# Tuning a Nanobody Against a Core-Binding Domain Protein

The target is a core-binding (CB) domain-containing protein from Eubacteriales.

Target sequence: MSQVNVKKRGTKWQYVFEGAKIDGKRKRITKSGFRTKKEALEAGVAALAEYNNAGAHFEPSEISVSDYMDYWYKNYTLTNCKYNTQQGYGRIIKNHIKPAIGLYKLKSLTPSILQEFINGKYKSGYSKNYLINMITVLSGSLK

Starting nanobody, numbered sequentially rather than by an antibody scheme: DVQLQASGGGSVQAGGSLRLSCVASQNISGFLLLGWYRQVPGSQRERVALIILKNIDYAGSVEGRFTISRDNAKNSIYLQMNNLKPEDSAVYYCRAIIFGDYWGQGTQVTVSS

Predicted complex (target, then binder):
């Protein structure tokens, strides 16, 4: 749960609160132009309440494949793999996984979806070694 | 969790044949990759034969002599090895990738000249 902060901007006041992470970026929600600190705080509290009521809360289990792959790359690949492997996995995530299945919710992935993804890459003419690398990224991340 | 149990290794004279089997503890119809690798002491595991969806890939050194197959009803992967050579001696490991990446325990193949 974020809290509302206010700060003075010139002769006017601004509220700010932290929204959920979207696409790996923390979203800050701000509005300026209030005459007094009290007006900014009251507006910010109302805006935070409406933000929460609109269902902007995110549970980790609702993460997209795109955002999960970024998390996995940062937290496992960069810390546990050699440099050449990091570069190869990064390209596979950016150029193949995210464009094809990145919008799926992670919990919605099935073996059939993954098989269709790999079959599509085979039909596009990618080498067997490259398909194996794509499969390795998928199996390593989806454990 | 998937358990893979490899069997069928043994000793054979050059020119002989062996058939390796690998039984999975659960359904393998959803696989991305199934296959066999081999390793001699002091070396890394090397690819022998893989099934990648509908496609089969063989290492050049075994192409024409080895045949990989599977039986989904028995949750099994096979490697038919014909015209065996002493350089084929190794521990053979089966591998399956479904969501996770799983390896069998290995089965020794020894080919004497």
């Amino acid at each position: 749960m974020s809290q509302v902060n206010v700060k003075k901007r010139g002769t006017k006041w601004q509220y700010v609160f932290e929204g959920a992470k979207i696409d790996g970026k923390r979203k800050r929600i701000t509005k300026s132009g209030f005459r007094t600190k009290k007006e900014a705080l009251e507006a910010g509290v109302a805006a935070l309440a409406e933000y929460n009521n609109a269902g902007a809360h995110f549970e980790p289990s609702e993460i997209s494949v795109s955002d999960y792959m970024d998390y996995w790359y940062k937290n496992y690949t960069l810390t546990n793999c050699k440099y050449n492997t990091q570069q190869g996995y990064g390209r596979i995530i950016k150029n193949h996984i995210k464009p094809a299945i990145g919008l799926y919710k992670l919990k919605s992935l099935t073996p059939s979806i993954l098989q269709e993804f790999i079959n599509g890459k085979y039909k596009s003419g990618y080498s067997k070694n490259y398909l194996i690398n794509m499969i390795t990224v998928l199996s390593g991340s989806l454990k | 969790d998937v358990q893979l149990q490899a069997s069928g290794g043994g000793s054979v004279q050059a020119g002989g044949s062996l058939r390796l089997s690998c039984v999975a503890s659960q359904n393998i119809s959803g696989f991305l990759l199934l296959g066999w690798y081999r390793q001699v002491p002091g070396s890394q595991r090397e690819r022998v034969a893989l099934i990648i969806l509908k496609n089969i890939d063989y290492a050049g050194s075994v192409e024409g002599r080895f045949t990989i197959s599977r039986d989904n009803a028995k949750n099994s992967i096979y490697l038919q090895m014909n015209n065996l050579k002493p350089e084929d001696s190794a521990v053979y490991y089966c591998r399956a990738i479904i969501f996770g990446d799983y390896w069998g325990q290995g089965t020794q193949v020894t080919v004497s000249s």

Every structure and every effect on binding here comes from a computational prediction of the interface, not from a measurement.

## 1. I98L

If I98L is made in CDR3, would you expect a stronger or weaker binder? Neither: predicted binding is comparable to before. Ile98 has no consistent partner on the target, whereas Leu98 reaches the target's Pro111, and the binder's Phe99 gains a main-chain hydrogen bond with target Lys143. The added contacts bring no clear benefit in this setting, so the starting design remains the current lead.

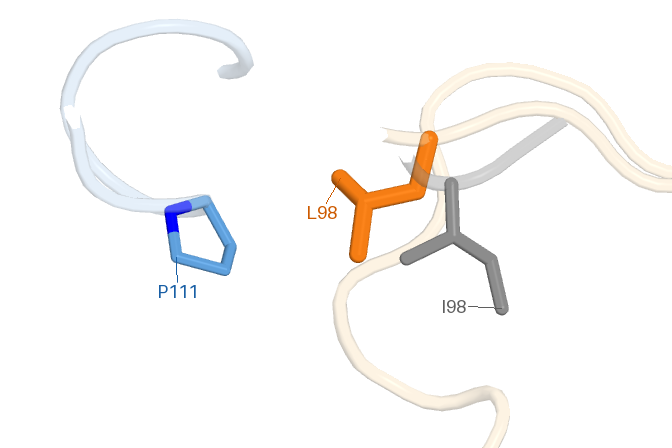
I98L is shown with Pro111, with the old side chain in gray, the new one in orange and the target residue in blue. In every panel, a dashed line is a polar contact in that particular model; only those that persist from model to model count as bonds in the text.

## 2. F31Y/D101L

Would you estimate that F31Y/D101L improves, impairs or maintains binding? It likely impairs it severely, and the variant cannot be placed reliably on the target. In the current lead, Phe31 of CDR1 hydrogen-bonds through its backbone to target Gln115, while Asp101 of CDR3 only grazes target Ser139. Neither side chain is a major contact, so the interface does not explain the loss. One or both may help shape the loops.

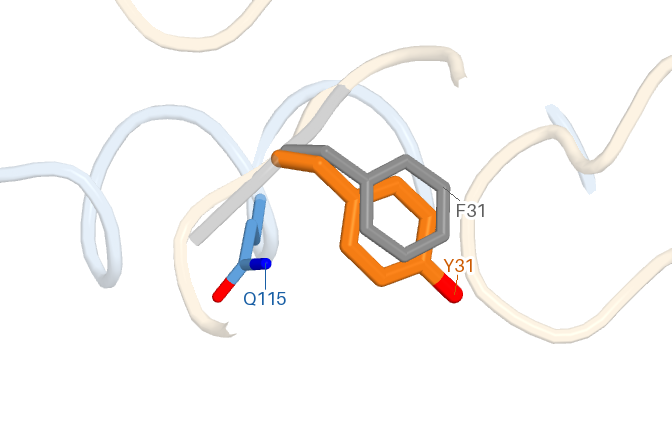
F31Y is shown beside the target's Gln115.

## 3. G30W/D57E

Is the G30W/D57E variant worse at binding than the current lead? Yes, it is predicted to be far worse. Gly30 in CDR1 hardly meets the target, whereas Trp30 lies against target Pro111, Leu114 and Gln115, hydrogen-bonding to Gln115 and the Pro111 backbone. In CDR2, Glu57 adds a salt bridge to target Lys128.

However, the binder's Ser29 loses its backbone hydrogen bond to Gln115, and its Phe99 loses touch with target Thr110. A bulky ring replacing glycine may distort the loop even as it adds contacts.

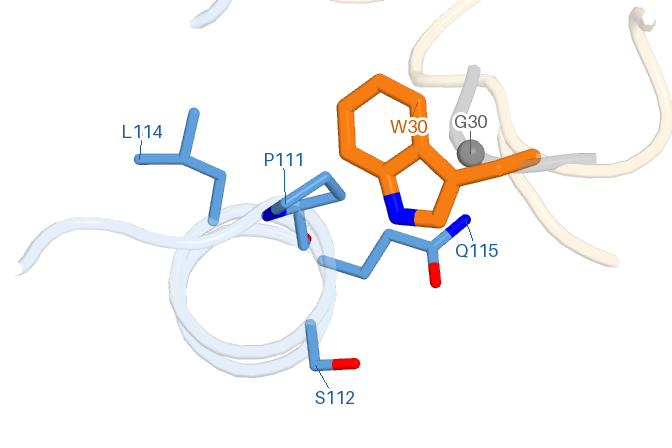
G30W is shown with target residues Pro111, Ser112, Leu114 and Gln115.

## 4. S29G/F99Y

Would you call S29G/F99Y a stronger or weaker binder? Weaker, according to the prediction. Ser29 in CDR1 makes a backbone hydrogen bond to target Gln115, which Gly29 merely brushes. Phe99 in CDR3 covers target Leu109, Thr110, Pro111, Leu114 and Leu142, but Tyr99 keeps only Pro111 and Leu114. A hydroxyl may sit poorly in this largely nonpolar patch, and glycine may loosen CDR1. The two effects cannot be separated here.

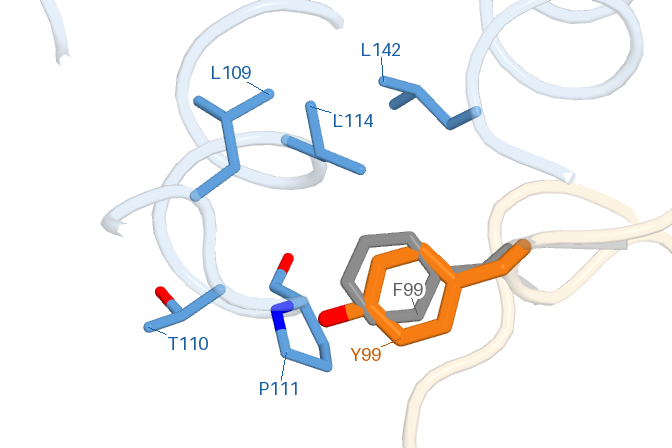
F99Y is shown among target residues Leu109, Thr110, Pro111, Leu114 and Leu142.

## 5. D57E

Does D57E alone improve, impair or maintain binding? It is predicted to maintain it. The binder's Asp57 already rests against target Lys128, and the longer glutamate adds a salt bridge. Such charge pairs often yield little when they compete with water. The substitution is not kept, but its neutrality points to G30W as the likely source of the loss in variant 3.

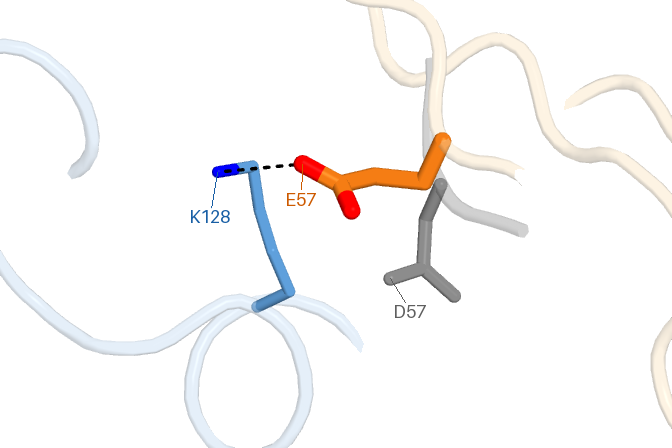
D57E is shown next to the target's Lys128.

## 6. N55H/G100Q

Does N55H/G100Q bind worse than the current lead? No, the two are computed to be about equivalent. In CDR2, Asn55 both touches and hydrogen-bonds to target Tyr122, and His55 keeps the contact without the bond. In CDR3, Gly100 skims target Ser139, whereas Gln100 leans on target Lys143. A small loss and a small gain may cancel, or neither may matter much. The current lead is unchanged.

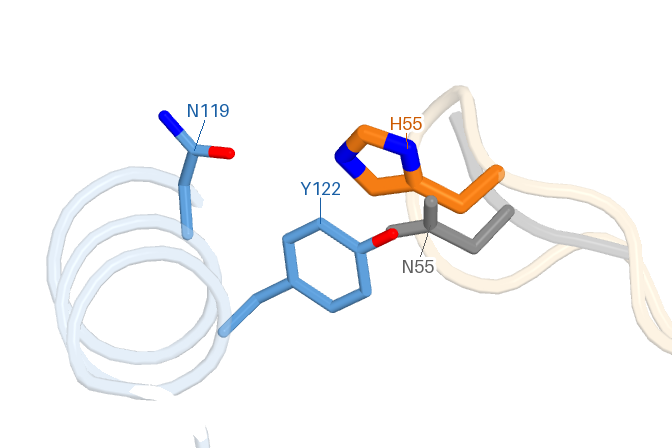
N55H is shown with the target's Asn119 and Tyr122.

## 7. I97F

If I97F is made, is the result a stronger or weaker binder? Much weaker, by prediction. Ile97 in CDR3 sits against target Ile135, a pairing of aliphatic side chains on a helix surface. With Phe97, no dependable binding arrangement emerges. Both residues are hydrophobic, so the likely problem is shape: a broad, rigid ring may not fit where isoleucine does.

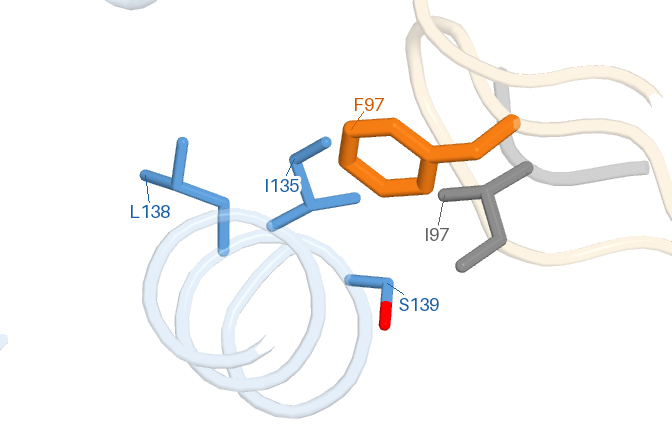
I97F is shown with target residues Ile135, Leu138 and Ser139.

## 8. I52W/I56V

Do you expect I52W/I56V, both in CDR2, to improve, impair or maintain binding? The prediction is that the pair impairs it. Ile52 contacts target Ile132, but Trp52 lies against target Tyr122 instead. Ile56 makes a backbone hydrogen bond to target Lys128, while Val56 holds no lasting contact. The larger ring may shift the loop away from its earlier partners, although either substitution could be responsible.

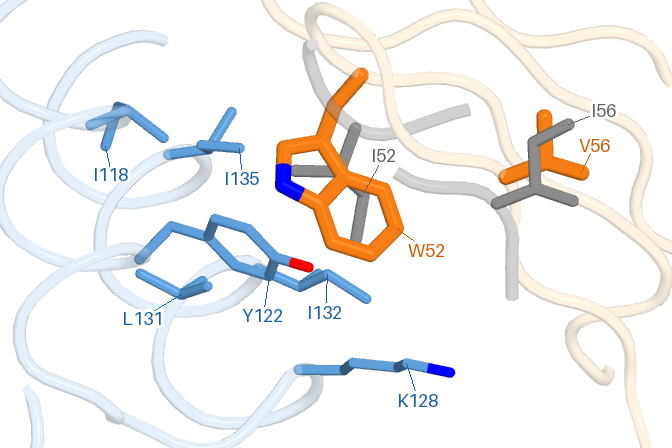
I52W/I56V is shown with target residues including Tyr122, Lys128 and Ile132.

## 9. L50W/L53V

Is L50W/L53V worse at binding than the current lead? No, it is predicted to be far better, and both CDR2 substitutions are carried forward. Leu50 scarcely reaches target Ile132, whereas Trp50 settles against it. Val53 preserves the contacts that Leu53 makes with target Gln115, Ile118 and Asn119.

The indole plausibly fills space beside a hydrophobic target residue, while valine does the job of leucine more compactly. Neither is tested alone, so the credit belongs to the pair.

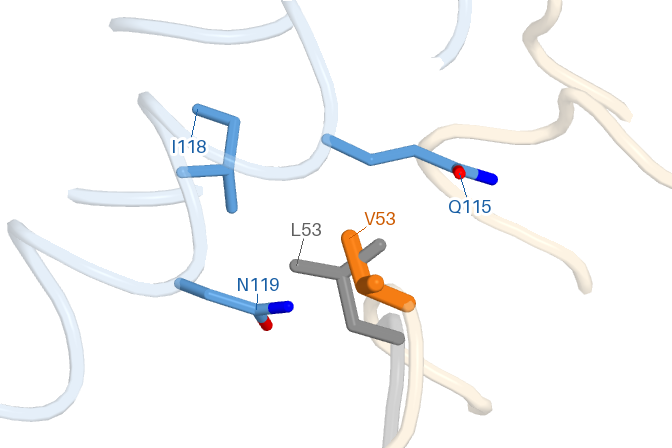
L53V is shown against target residues Gln115, Ile118 and Asn119.

## 10. V53N/D57Y

Would V53N/D57Y make this new lead a stronger or weaker binder? Much weaker, as modelled. The binder's Val53 fits against target Gln115, Ile118 and Asn119, but Asn53 makes only glancing contact with them. Tyr57 still touches target Lys128, yet loses the salt bridge that Asp57 forms in the current lead. Nearby contacts also rearrange. A polar amide facing Ile118 and the loss of a complementary charge are both plausible costs.

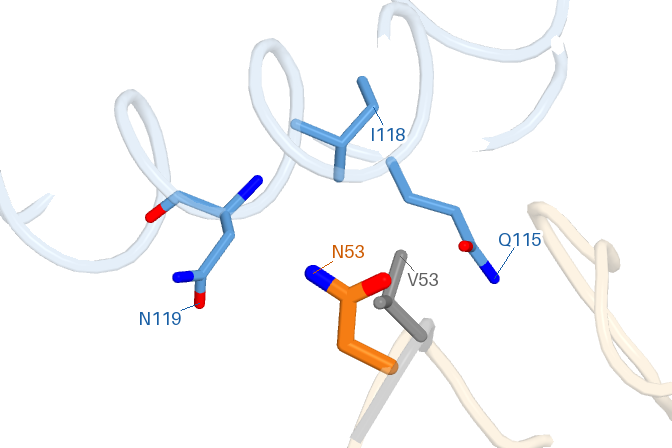
V53N is shown with the target's Gln115, Ile118 and Asn119.

## 11. F99S/G100Y

Is F99S/G100Y likely to improve, impair or maintain binding? It is expected to impair it greatly. The binder's Phe99 covers target Pro111, Leu114 and Leu142, whereas Ser99 leaves that patch and only grazes target Ser139. Tyr100 rests on target Lys143, which Gly100 hardly reaches, and the binder's Ile52 loses contact with target Lys128. An aromatic ring one position along apparently cannot replace the one on the hydrophobic patch, though Tyr100 may carry its own cost.

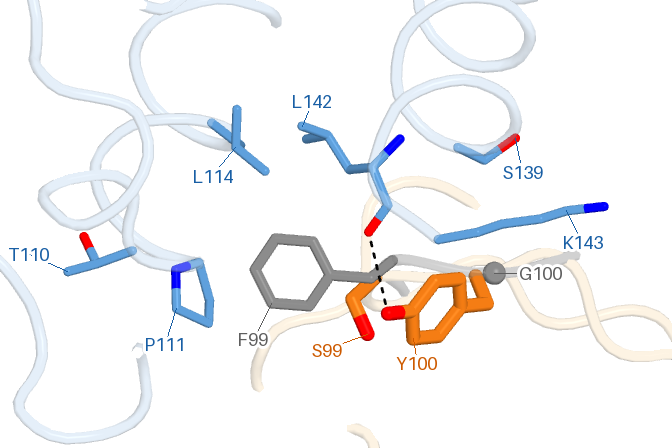
F99S/G100Y is shown with target residues including Pro111, Leu114, Ser139, Leu142 and Lys143.

## 12. L33R/I97G

Is the L33R/I97G variant a poorer binder than the current lead? Yes, it is predicted to be far poorer, with no trustworthy placement on the target. In the current lead, Leu33 of CDR1 meets target Ile132, and Ile97 of CDR3 meets target Ile135. Arginine would bring a charge to this nonpolar surface, and glycine would remove a side chain that covers it. Either could be enough to disrupt the interface.

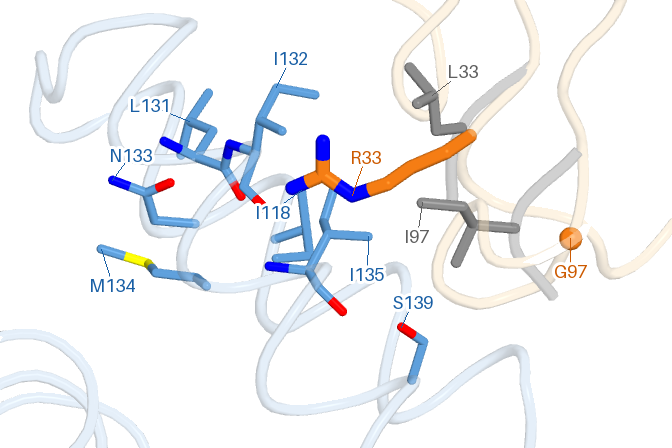
L33R/I97G is laid onto the earlier design's pose, near target residues including Ile132 and Ile135.

## 13. V53A/D57A

With V53A/D57A, would you call the binder stronger or weaker? Far weaker, in the prediction. Ala53 retains target Ile118 but loses valine's contacts with Gln115 and Asn119. Ala57 stays beside target Lys128 without the salt bridge. The binder's Trp50 and Ile52 also both leave target Ile132, while its Arg47 picks up that residue and target Asn129. Trimming these two side chains seems to change how CDR2 sits as a whole.

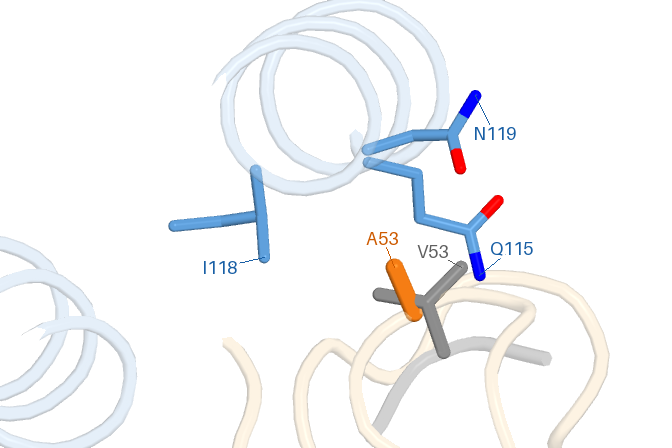
V53A is shown beside target residues Gln115, Ile118 and Asn119.

## 14. I98L

On a lead that now carries L50W/L53V, does I98L improve, impair or maintain binding? It is predicted to improve it, and the variant becomes the current lead. Leu98 again reaches target Pro111, where Ile98 has no stable contact. This time the binder also gains hydrogen bonds from the Gly30 backbone to target Gln115 and from Asn55 to target Asn119, and Trp50 meets target Lys128.

The same substitution is neutral in variant 1, so its value appears to depend on the reshaped CDR2.

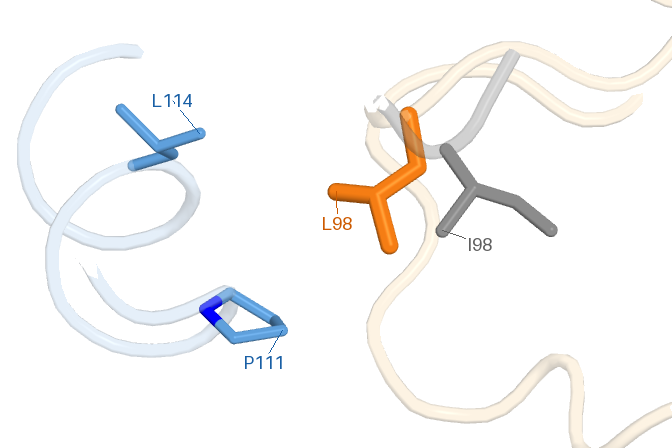
I98L is shown with the target's Pro111 and Leu114.

## 15. I97M

Is I97M worse at binding than the current lead? No, it is computed to be better, and it is carried forward. Ile97 contacts only target Ile135, while Met97 extends along the helix to Thr136 and Ser139 as well. The binder's Leu33 also reaches Ile135, and its Gly100 forms a main-chain hydrogen bond with Ser139. A slender, flexible side chain can probably follow a surface that the rigid phenylalanine of variant 7 cannot.

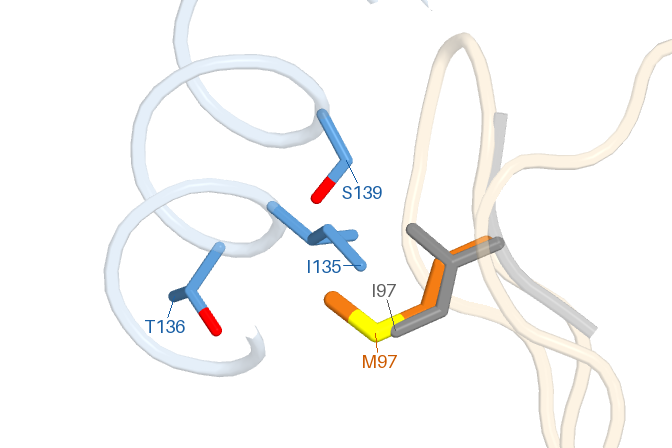
I97M is shown along target residues Ile135, Thr136 and Ser139.

## 16. W50M/G100L

If W50M/G100L is made, do you expect a stronger or weaker binder? The prediction is a much weaker one. The binder's Trp50 spans target Lys128 and Ile132, but Met50 keeps only Ile132. Leu100 still hydrogen-bonds to target Ser139 through its backbone and adds contact with target Lys143.

CDR3 gains further backbone bonds to Ser139, yet Met97 loses that residue, Phe99 leaves target Pro111, and Ile52 in CDR2 leaves Ile132. Losing the broad ring, crowding the glycine position, or both may disturb the fit.

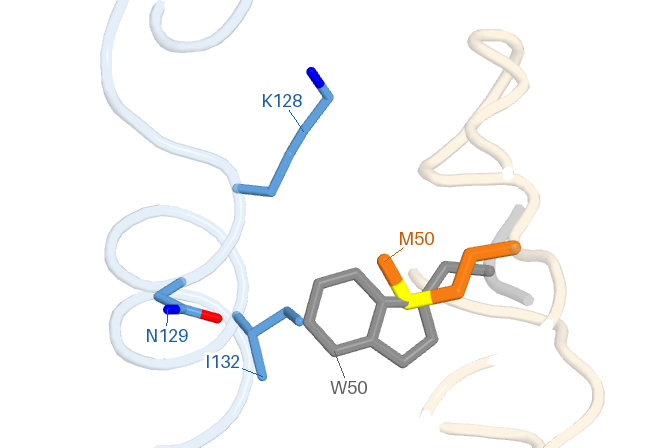
W50M is shown with target residues Lys128, Asn129 and Ile132.

## 17. D57S/L98A

Would you estimate that D57S/L98A improves, impairs or maintains binding? It impairs predicted binding, so the current lead stands. Ser57 remains against target Lys128 but lacks aspartate's charge. Ala98 gives up leucine's contact with target Pro111 and only brushes Ser139. The binder's Trp50 also leaves target Ile132, as its Arg47 engages Ile132 and Asn129. Variant 13 shows a similar shift, hinting that an acidic residue at 57 helps position CDR2, though the shorter side chain at 98 could equally explain the outcome.

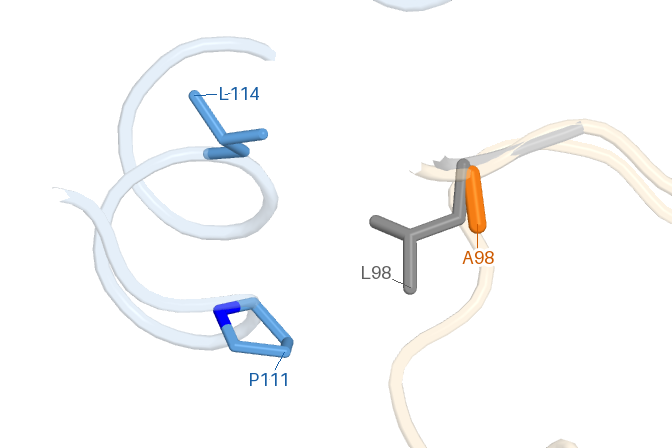
L98A is shown near the target's Pro111 and Leu114.

## The resulting design

The best design overall carries L50W/L53V/I97M/I98L. It is predicted to bind far better than the starting nanobody, and its interface is modelled with confidence.

Final sequence: DVQLQASGGGSVQAGGSLRLSCVASQNISGFLLLGWYRQVPGSQRERVAWIIVKNIDYAGSVEGRFTISRDNAKNSIYLQMNNLKPEDSAVYYCRAMLFGDYWGQGTQVTVSS

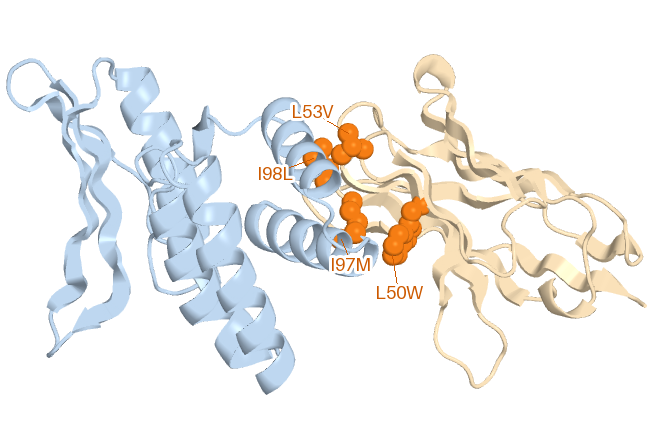
The whole final complex is shown with the target in pale blue, the binder in pale orange and the side chains that differ from the start as orange spheres.

## What this target wants from a binder

The predictions favor well-fitted hydrophobic side chains across the target's helices. In CDR3, that means flexible Met97 along target Ile135, Thr136 and Ser139, Leu98 on Pro111, and Phe99 over Pro111, Leu114 and Leu142. In CDR2, they favor broad Trp50 against target Lys128 and Ile132, together with compact Val53 against Gln115, Ile118 and Asn119. The binder's aliphatic Leu32, Leu33 and Ile52 complete the nonpolar surface.

Polar contacts accompany this core. The backbone of binder residues 29 to 31 bonds to target Gln115, Asn55 to target Asn119, and the Gly100 backbone to target Ser139. An acidic residue at binder position 57 appears to suit target Lys128, although its charge is only ever removed alongside another substitution.

The predictions argue against phenylalanine at binder position 97 and probably tryptophan at 30. With less certainty, because the evidence comes from paired substitutions, they also disfavor a charge at 33, a bulky ring at 52, polar or very small residues at 53 and 99, and smaller side chains at 50 and 98. Added contacts tend to be favored when the existing hydrophobic fit survives, and disfavored when they displace it.